# Reading an antibody interface on an inhibitor I9 domain

The surface covered here is a patchwork: an exposed stretch of strand, the polar loop that follows it, the start of a helix and a few small loop residues nearby. It belongs to an inhibitor I9 domain-containing protein from Longimicrobium, and the binder is an antibody Fv. Every structure and every verdict below is a structure prediction model's opinion of the interface; nothing has been measured at the bench.

Target: MADPGTPSYIVVFVDGTAPDAVVDALAAEHGFTPKHVFRNALQGFAAELAPEALDAVRRHPAVKYVEHDAPARVMGE

Starting design, VH then VL: VH: QVQLQQPGTELVNPGASLKMSCKTSGYTFTSHDMHWVKQTPGQGLEWIGAIDPGYGFTSYSQKFKGKATLTTDTSSSTAYMQLSSLTSEDSAVYYCARNTEYGFDYWGQGTSVTVSS VL: QIVLTQSPSSLAVSVGEKVTLSCKSSQSLLEPYSKRNLLAWYQQKSGRSPKLLLHWASTRHSGVPDRFTGSGSGTDFTLTISSVKAEDLAVYYCQQKLENPLTFGGGTKLEIK

In silico complex, binder last:
Amino acid sequence: MADPGTPSYIVVFVDGTAPDAVVDALAAEHGFTPKHVFRNALQGFAAELAPEALDAVRRHPAVKYVEHDAPARVMGE
Amino acid sequence: QVQLQQPGTELVNPGASLKMSCKTSGYTFTSHDMHWVKQTPGQGLEWIGAIDPGYGFTSYSQKFKGKATLTTDTSSSTAYMQLSSLTSEDSAVYYCARNTEYGFDYWGQGTSVTVSS
Amino acid sequence: QIVLTQSPSSLAVSVGEKVTLSCKSSQSLLEPYSKRNLLAWYQQKSGRSPKLLLHWASTRHSGVPDRFTGSGSGTDFTLTISSVKAEDLAVYYCQQKLENPLTFGGGTKLEIK
């Protein structure tokens, strides 16, 4: 579904999460494509998420929090 | 084909700062985070920190906070590490390494830093 | 931080001998969602940068000969070289990738008699 207004999010995983495996599972199940995978400075991914995918991502046990992916946003260490 | 090129040798005075480069080629620079590792004789390998060149996020080992500063220049596909207030304890070989989910799959040849007394 | 302890610190063997190198972690390296042990092994020859040998404790990196095998889970890991060649003269390091700060073991120096 093409939606030019689909927001981009930064999804941060709980400490000790291997991001690639979790991202691959979430992307396959909920039909999104990650824009970027964060492997060290934080662990997580960036993606455009439709409302249904966002809800599912927020409920996943590995997800610590979700923020909007906005220019000049400062994320915690 | 993936290459990480580092200057071979740096001789510096105590108290100075040194900014060393890691010029990459053969892959999309922003697709992988870049890590820096210190090696001294007898002490092995120490992780300094990492930078994500796409978003600019950094993480540092506590030992190197205030000592090392990681930056990138995406237009030249180059990662940098600056070491400040150099002492003889900073004499070491410093590597940049490309990170993947598997491990550090490509390393620079290392920059040998000697801080003169 | 996670401490990795490698043993022995050095050893010398003859070509063709079997070598077993130990890496012990101060806490489990098992990642609960992927069920992978986030441990890598590197080989470093004198004057060169490290080279990735194994990841996820036991998976060989592309181009690594079959004589290199990894095993173990949780806190205890082993790198085995089934029949040592002269070219295997190196220092071997394990690395954990479970959490920051990433840490390396102290290394095992393998010498050829």

Residues are numbered sequentially along each chain. At the start, VH reaches over the target's His36, Phe38 and Asn40, with Tyr55 extending to Ile10 and Asp69. VL covers Thr17, Ala18, Val22, His60 and Ala62, and also holds Asn40. Each mutant below is compared with the reference, the best design so far.

## CDR-H3 and CDR-L3 around Asn40

The first mutant is VH E101N/VL N100R. VH Glu101 sits against the target's Asp20, a residue of the same charge, while the side chain of VL Asn100 hydrogen-bonds to both the side chain and the backbone of the target's Asn40. The pair is predicted to be strongly deleterious, and the reference stays. The model cannot settle on a placement, so there are no new contacts to read. One plausible reason is that arginine, long and charged, cannot stand in for the compact amide at Asn40, but the two substitutions are not separated.

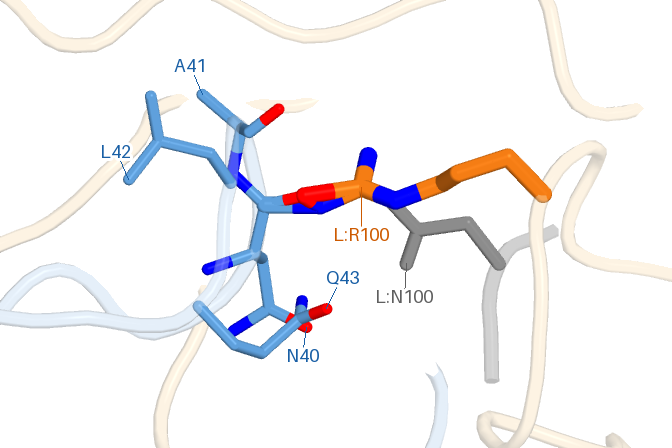
VL N100R beside the target's Asn40, Ala41 and Leu42, with the old side chain in gray, the new one in orange and target residues in blue. Only one of the repeated predictions is pictured each time, with dashes for its possible hydrogen bonds; the text counts only contacts that most of the models share.

## CDR-H2 over the strand

Next comes VH G54P/VL S34A. Gly54 has no steady contact with the target, and Ser34 only grazes its Ala21. This mutant is predicted to bind better and becomes the reference. Pro54 now rests against the target's His36, while Ala34 still just grazes Ala21. Elsewhere, VH Tyr55 reaches Ala46 and the VL Glu31 side chain hydrogen-bonds to the backbone of Ala18, though VL Tyr33 lets go of His60. The nonpolar surface that proline adds beside His36 may help.

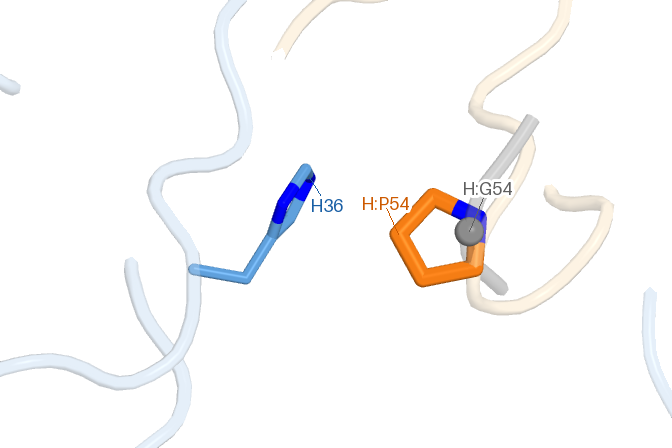
VH G54P next to the target's His36.

The third mutant, VH D52F/VL N100G, alters two hydrogen-bonding residues. Asp52 bonds to the target's His36 and lies against His36 and Phe38; Asn100 holds Asn40 as before. Predicted binding is far weaker, so the reference is unchanged. Again no reliable placement emerges. Neither phenylalanine nor glycine has a side chain able to replace the lost hydrogen bonds, which probably matters, though the share of each change is unknown.

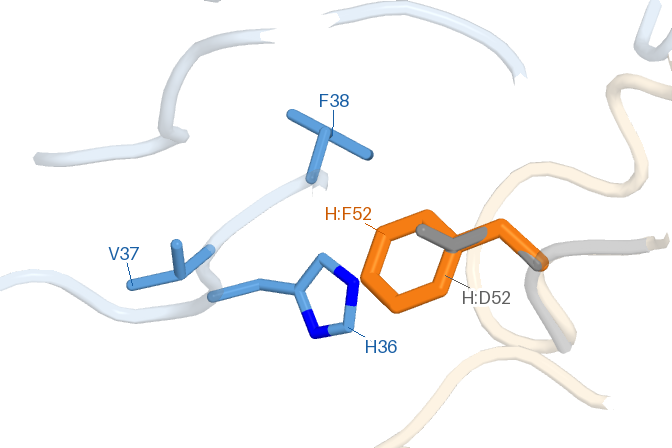
VH D52F, laid onto the earlier design's pose, near the target's His36, Val37 and Phe38.

In VH A50Y/Y55L, both substitutions fall in CDR-H2. Ala50 sits against the target's Asn40. Tyr55 touches Ile10, Phe38, Ala46 and Asp69, and hydrogen-bonds to Asp69. The mutant comes out far behind in the prediction and is dropped, with no trustworthy pose to examine. Tyrosine may be too bulky at position 50, where alanine fits closely; leucine at 55 also gives up a polar group, and this pair cannot tell the two effects apart.

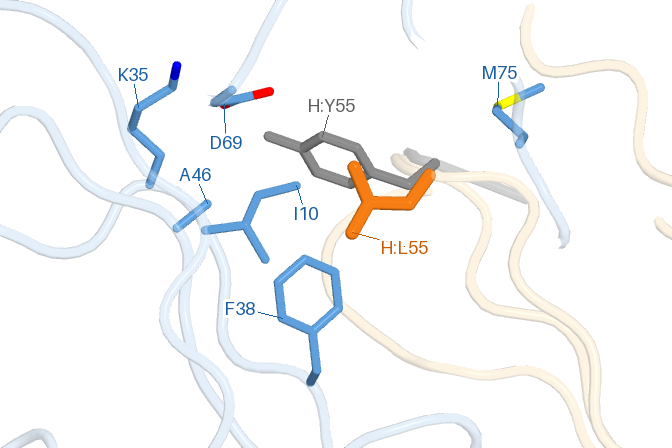
VH Y55L, laid onto the earlier design's pose, near the target's Ile10, Phe38, Ala46 and Asp69.

Then VH H35N/P54F. His35 leans on the target's Asn40, and Pro54 on His36. This mutant is expected to enhance affinity, and it becomes the new reference. Asn35 hydrogen-bonds to Asn40, and Phe54 keeps the contact with His36. VH Asp33 now meets Asn40, while VL Tyr33 recovers His60 and hydrogen-bonds to the backbone of Ala62. In exchange, Tyr55 leaves Ile10, Tyr33 leaves Ala21, and VL Asn100 loses its bond to the Asn40 side chain. An amide facing an amide is a good polar match, a likely but unisolated contributor.

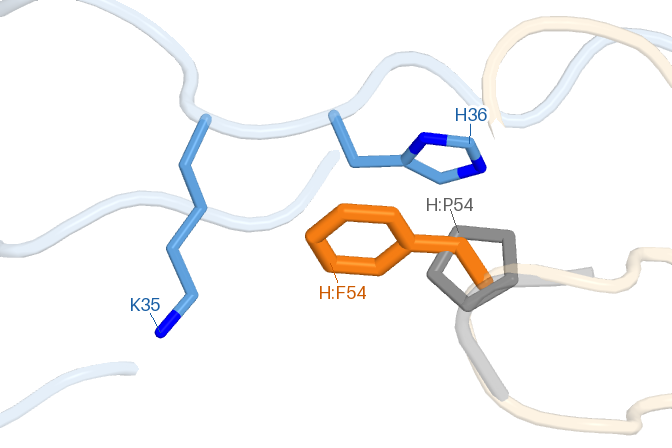
VH P54F near the target's Lys35 and His36.

## The VH floor beneath Asn40 and Ala41

VH I51V/N99D tests two quieter positions. Ile51 makes only slight contact with the target's Ala41, and Asn99 rests against Asn40. The mutant is predicted to bind worse, so the reference holds. Val51 keeps the same slight contact, and Asp99 even gains a hydrogen bond to Asn40, while VH Asp33 loses its contact there. The contacts do not explain the drop; one extra hydrogen bond evidently does not guarantee a better prediction.

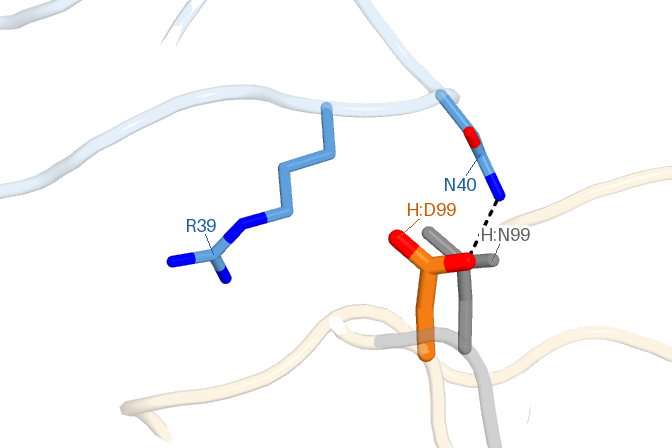
VH N99D near the target's Arg39 and Asn40.

VH I51L/T58V stays in the same area, where both original residues lightly touch the target's Ala41. It is predicted to be neutral and is not carried forward. Leu51 has no steady contact, and Val58 keeps its light one. Phe54 adds Lys35 and Phe38, and Tyr55 trades Ala46 for Ile10, but Asp33 loses Asn40 and VL Tyr33 loses its hydrogen bond to the Ala62 backbone. Gains and losses may simply cancel.

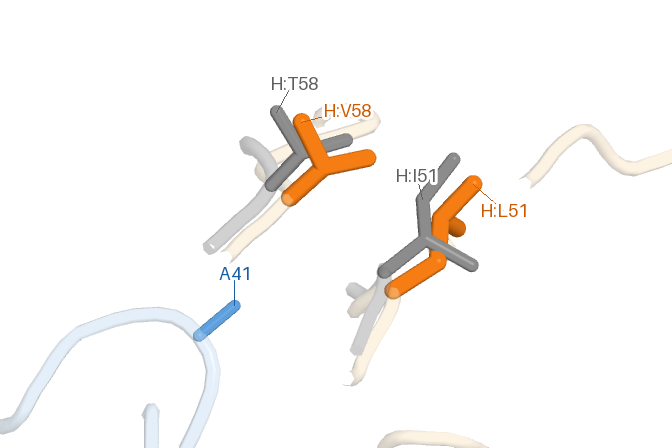
VH T58V and I51L near the target's Ala41.

VH N99L/VL A34L replaces the asparagine resting against the target's Asn40 and the alanine grazing Ala21. Predicted binding is weaker, and the reference remains. Leu99 still contacts Asn40, and Leu34 makes fuller contact with Ala21. VH Tyr55 also regains Ile10. However, VH Ala50 loses Asn40, and VL Glu31 loses both Thr17 and its hydrogen bond to the Ala18 backbone. The larger Leu34 may disturb its neighbor Glu31, but Leu99 could equally be responsible for the result.

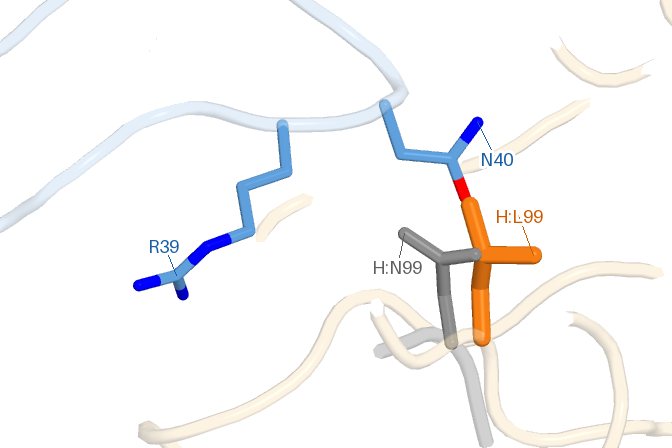
VH N99L near the target's Arg39 and Asn40.

## CDR-L1 against Val22, His60 and Ala62

With VH S59N/VL Y33R, attention moves to the VL side. Ser59 touches the target's Ala41. Tyr33 covers Val22, His60 and Ala62, and hydrogen-bonds to the backbone of Ala62. The model calls the mutant neutral, so it is not adopted. Asn59 keeps Ala41; Arg33 keeps Val22 and Ala62 but loses His60 and the hydrogen bond. VH Tyr55 gains Ile10, and VL Glu31 drops its bond to the Ala18 backbone. The long carbon chain of arginine may partly replace the tyrosine ring.

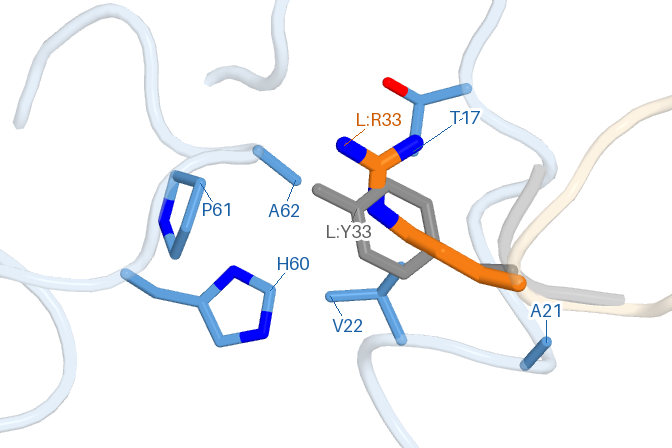
VL Y33R near the target's Val22, His60, Pro61 and Ala62.

VH N35K/VL Y33N revisits two positions. Asn35 hydrogen-bonds to the target's Asn40, and Tyr33 has the contacts just described. The mutant is predicted to be severely deleterious; the reference is kept. No dependable pose results. Asn33 is much smaller than tyrosine and Lys35 is longer and charged, so either could plausibly undo the fit.

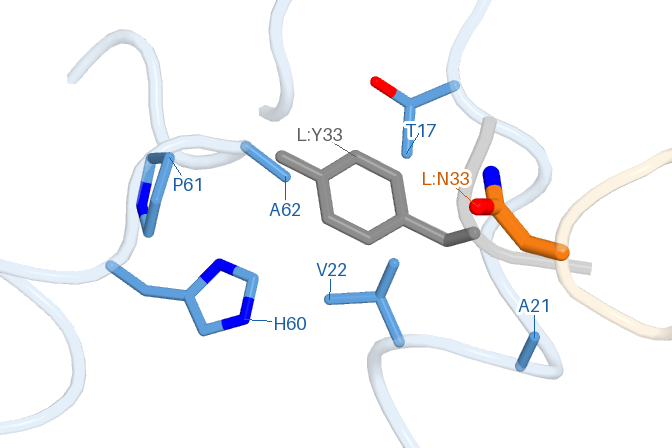
VL Y33N near the target's Val22, His60, Pro61 and Ala62.

VH E101D/VL L98M makes two conservative changes. Glu101 faces the like-charged Asp20 of the target, and Leu98 touches Gly16. This mutant comes out behind in the prediction and is set aside. Asp101 keeps both the contact and the like charge. Met98 stays on Gly16, with an added backbone-to-backbone hydrogen bond, and the VH Ser31 backbone bonds to Arg39. VL Tyr33 shifts its hydrogen bond from the backbone of Ala62 to that of Pro61, touching Pro61 but losing Val22, and Glu31 loses its bond to the Ala18 backbone. This mixed picture gives no clear reason for the drop.

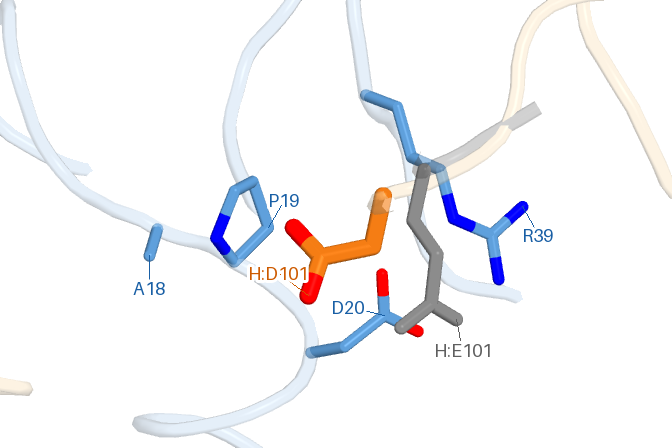
VH E101D near the target's Ala18, Pro19, Asp20 and Arg39.

## CDR-H1 and CDR-H2 from His36 to Leu42

In VH D33N/F54V, Asp33 touches the target's Asn40 and hydrogen-bonds to the backbone of Ala41, while Phe54 lies on His36. The mutant is expected to reduce affinity sharply, and the reference stands. The binder shifts, and neither new residue holds a steady contact. VH Ala50 loses Asn40, Phe57 loses Ile10, and VL Glu31 loses its bond to the Ala18 backbone. Valine is smaller than phenylalanine and has no aromatic ring, which may weaken the hold on His36; the loss of charge at 33 may also count.

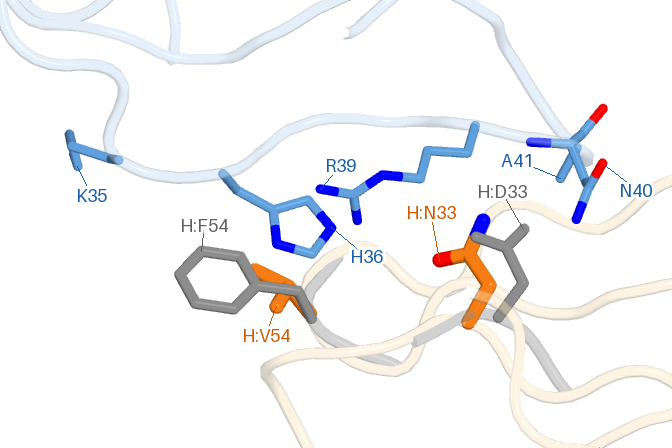
VH D33N and F54V near the target's His36, Asn40 and Ala41.

VH F57P/VL E99L follows. Phe57 spans the target's Ile10, Phe38 and Leu42, while Glu99 lightly touches Asp15 and Gly16. The mutant is predicted to be beneficial and becomes the reference. Pro57 keeps Phe38 and Leu42, and Leu99 settles against Asp15. The VH Thr30 backbone hydrogen-bonds to His36, Phe54 gains Phe38, and Tyr55 regains Ile10 while leaving Phe38 and Ala46. Removing a negative charge beside Asp15 is a plausible source of the gain.

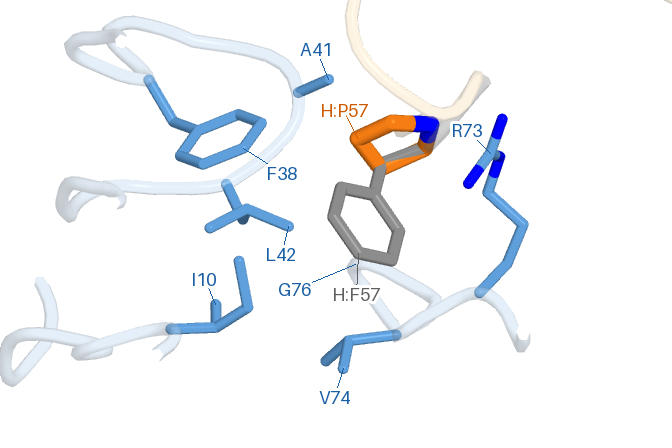
VH F57P near the target's Ile10, Phe38, Leu42 and Arg73.

VH Y55L/VL Y33W changes two tyrosines. Tyr55 contacts the target's Ile10, Asp69 and Arg73, with a hydrogen bond to Asp69; Tyr33 covers Val22, His60 and Ala62. Predicted binding is essentially unchanged, and the reference stays. Leu55 keeps only Ile10, whereas Trp33 retains every contact of Tyr33 and adds Pro61. The larger aromatic surface may compensate for what Leu55 gives up.

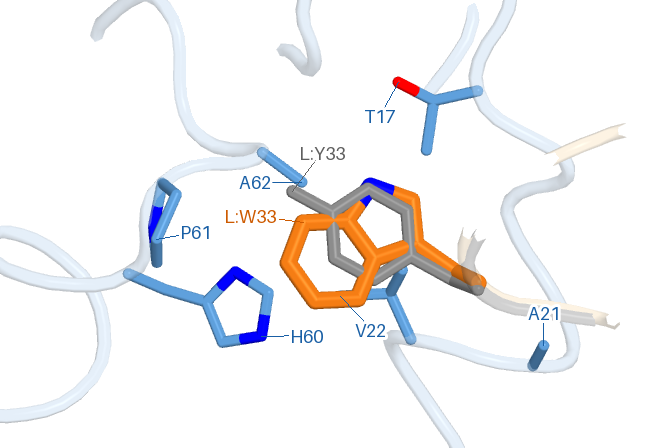
VL Y33W near the target's Val22, His60, Pro61 and Ala62.

VH P57F/G103Y restores the earlier phenylalanine, replacing a proline that touches the target's Phe38 and Leu42, and alters Gly103, which has no steady contact. The prediction barely moves, so the reference is retained. Phe57 adds Arg73, and Tyr103 finds no steady contact. Tyr55 gains His36, Phe38 and Ala46, but the Thr30 backbone bond to His36, the Ala50 contact with Asn40 and the Phe54 contact with Phe38 disappear. The balance suggests that proline and phenylalanine are both workable at 57.

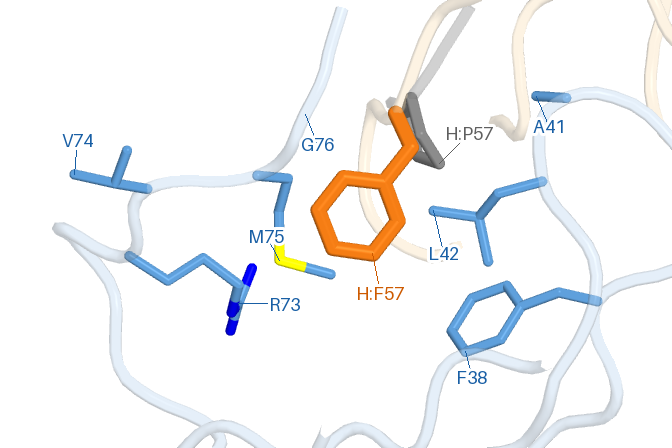
VH P57F near the target's Phe38, Leu42 and Arg73.

VH G56P/N99W pairs a glycine without steady contacts with Asn99, which lightly touches the target's Arg39 and Asn40. The mutant is predicted to bind far worse, leaving the reference in place. The pose moves. Pro56 remains without steady contact, while Trp99 lies against Asp20 and Arg39 and hydrogen-bonds to Asp20. VH Asp33 forms a salt bridge with Arg39 and a hydrogen bond to Asn40, which Ser59 also bonds. Lost are the Thr30 backbone bond to His36, the Asn35 bond to Asn40 and the Ala50 contact there. Bulky tryptophan may force the shift, though G56P could contribute.

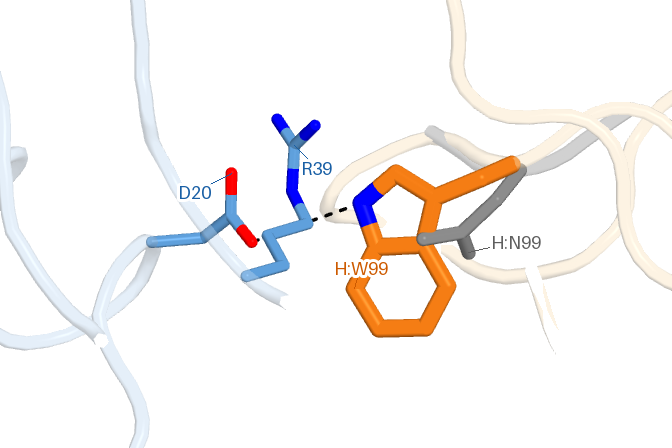
VH N99W, with the old binder laid onto the new pose, near the target's Asp20 and Arg39.

## The design that remains

The best design overall is the VH F57P/VL E99L mutant. Relative to the start it carries VH H35N, G54F and F57P with VL S34A and E99L, and it is predicted to bind far better.

Final design, VH then VL: VH: QVQLQQPGTELVNPGASLKMSCKTSGYTFTSHDMNWVKQTPGQGLEWIGAIDPFYGPTSYSQKFKGKATLTTDTSSSTAYMQLSSLTSEDSAVYYCARNTEYGFDYWGQGTSVTVSS VL: QIVLTQSPSSLAVSVGEKVTLSCKSSQSLLEPYAKRNLLAWYQQKSGRSPKLLLHWASTRHSGVPDRFTGSGSGTDFTLTISSVKAEDLAVYYCQQKLLNPLTFGGGTKLEIK

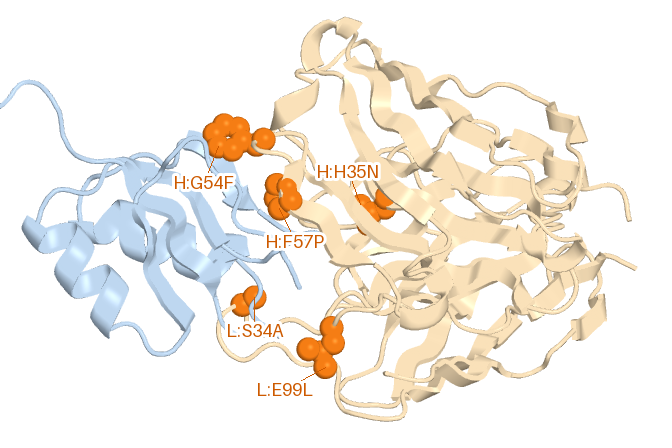
The whole final complex, with the target in pale blue, the binder in pale orange and the side chains that differ from the start as orange spheres.

## What this target wants from a binder

The predictions favor a polar grip on the target's Asn40: a short amide at VH 35, asparagine at VL 100 and small alanine at VH 50. Larger or charged replacements at these positions appear only in mutants that fare much worse, as does glycine at VL 100, but always with a partner change. VH Asp33 and Asp52 also look worth keeping, for Asn40 and Ala41 and for His36 and Phe38.

Over His36, an aromatic residue at VH 54 is favored, and valine is a risk. Position 57 accepts proline or phenylalanine. Tyr55 offers a hydrogen bond to Asp69, yet leucine there appears in both a failing and a neutral pair, so its value depends on context or on its partner.

On the VL side, position 33 wants reach: tyrosine, tryptophan and even arginine hold up, while short asparagine sits in a failing pair. Leucine at VL 99 suits the edge near Asp15 better than another negative charge probably would. Near Asp20, VH Glu101 looks like a charge mismatch, but neither asparagine nor aspartate, each tested with a partner, improves the prediction. VH Asn99 is best left alone for now, since aspartate, leucine and tryptophan all come in weaker pairs.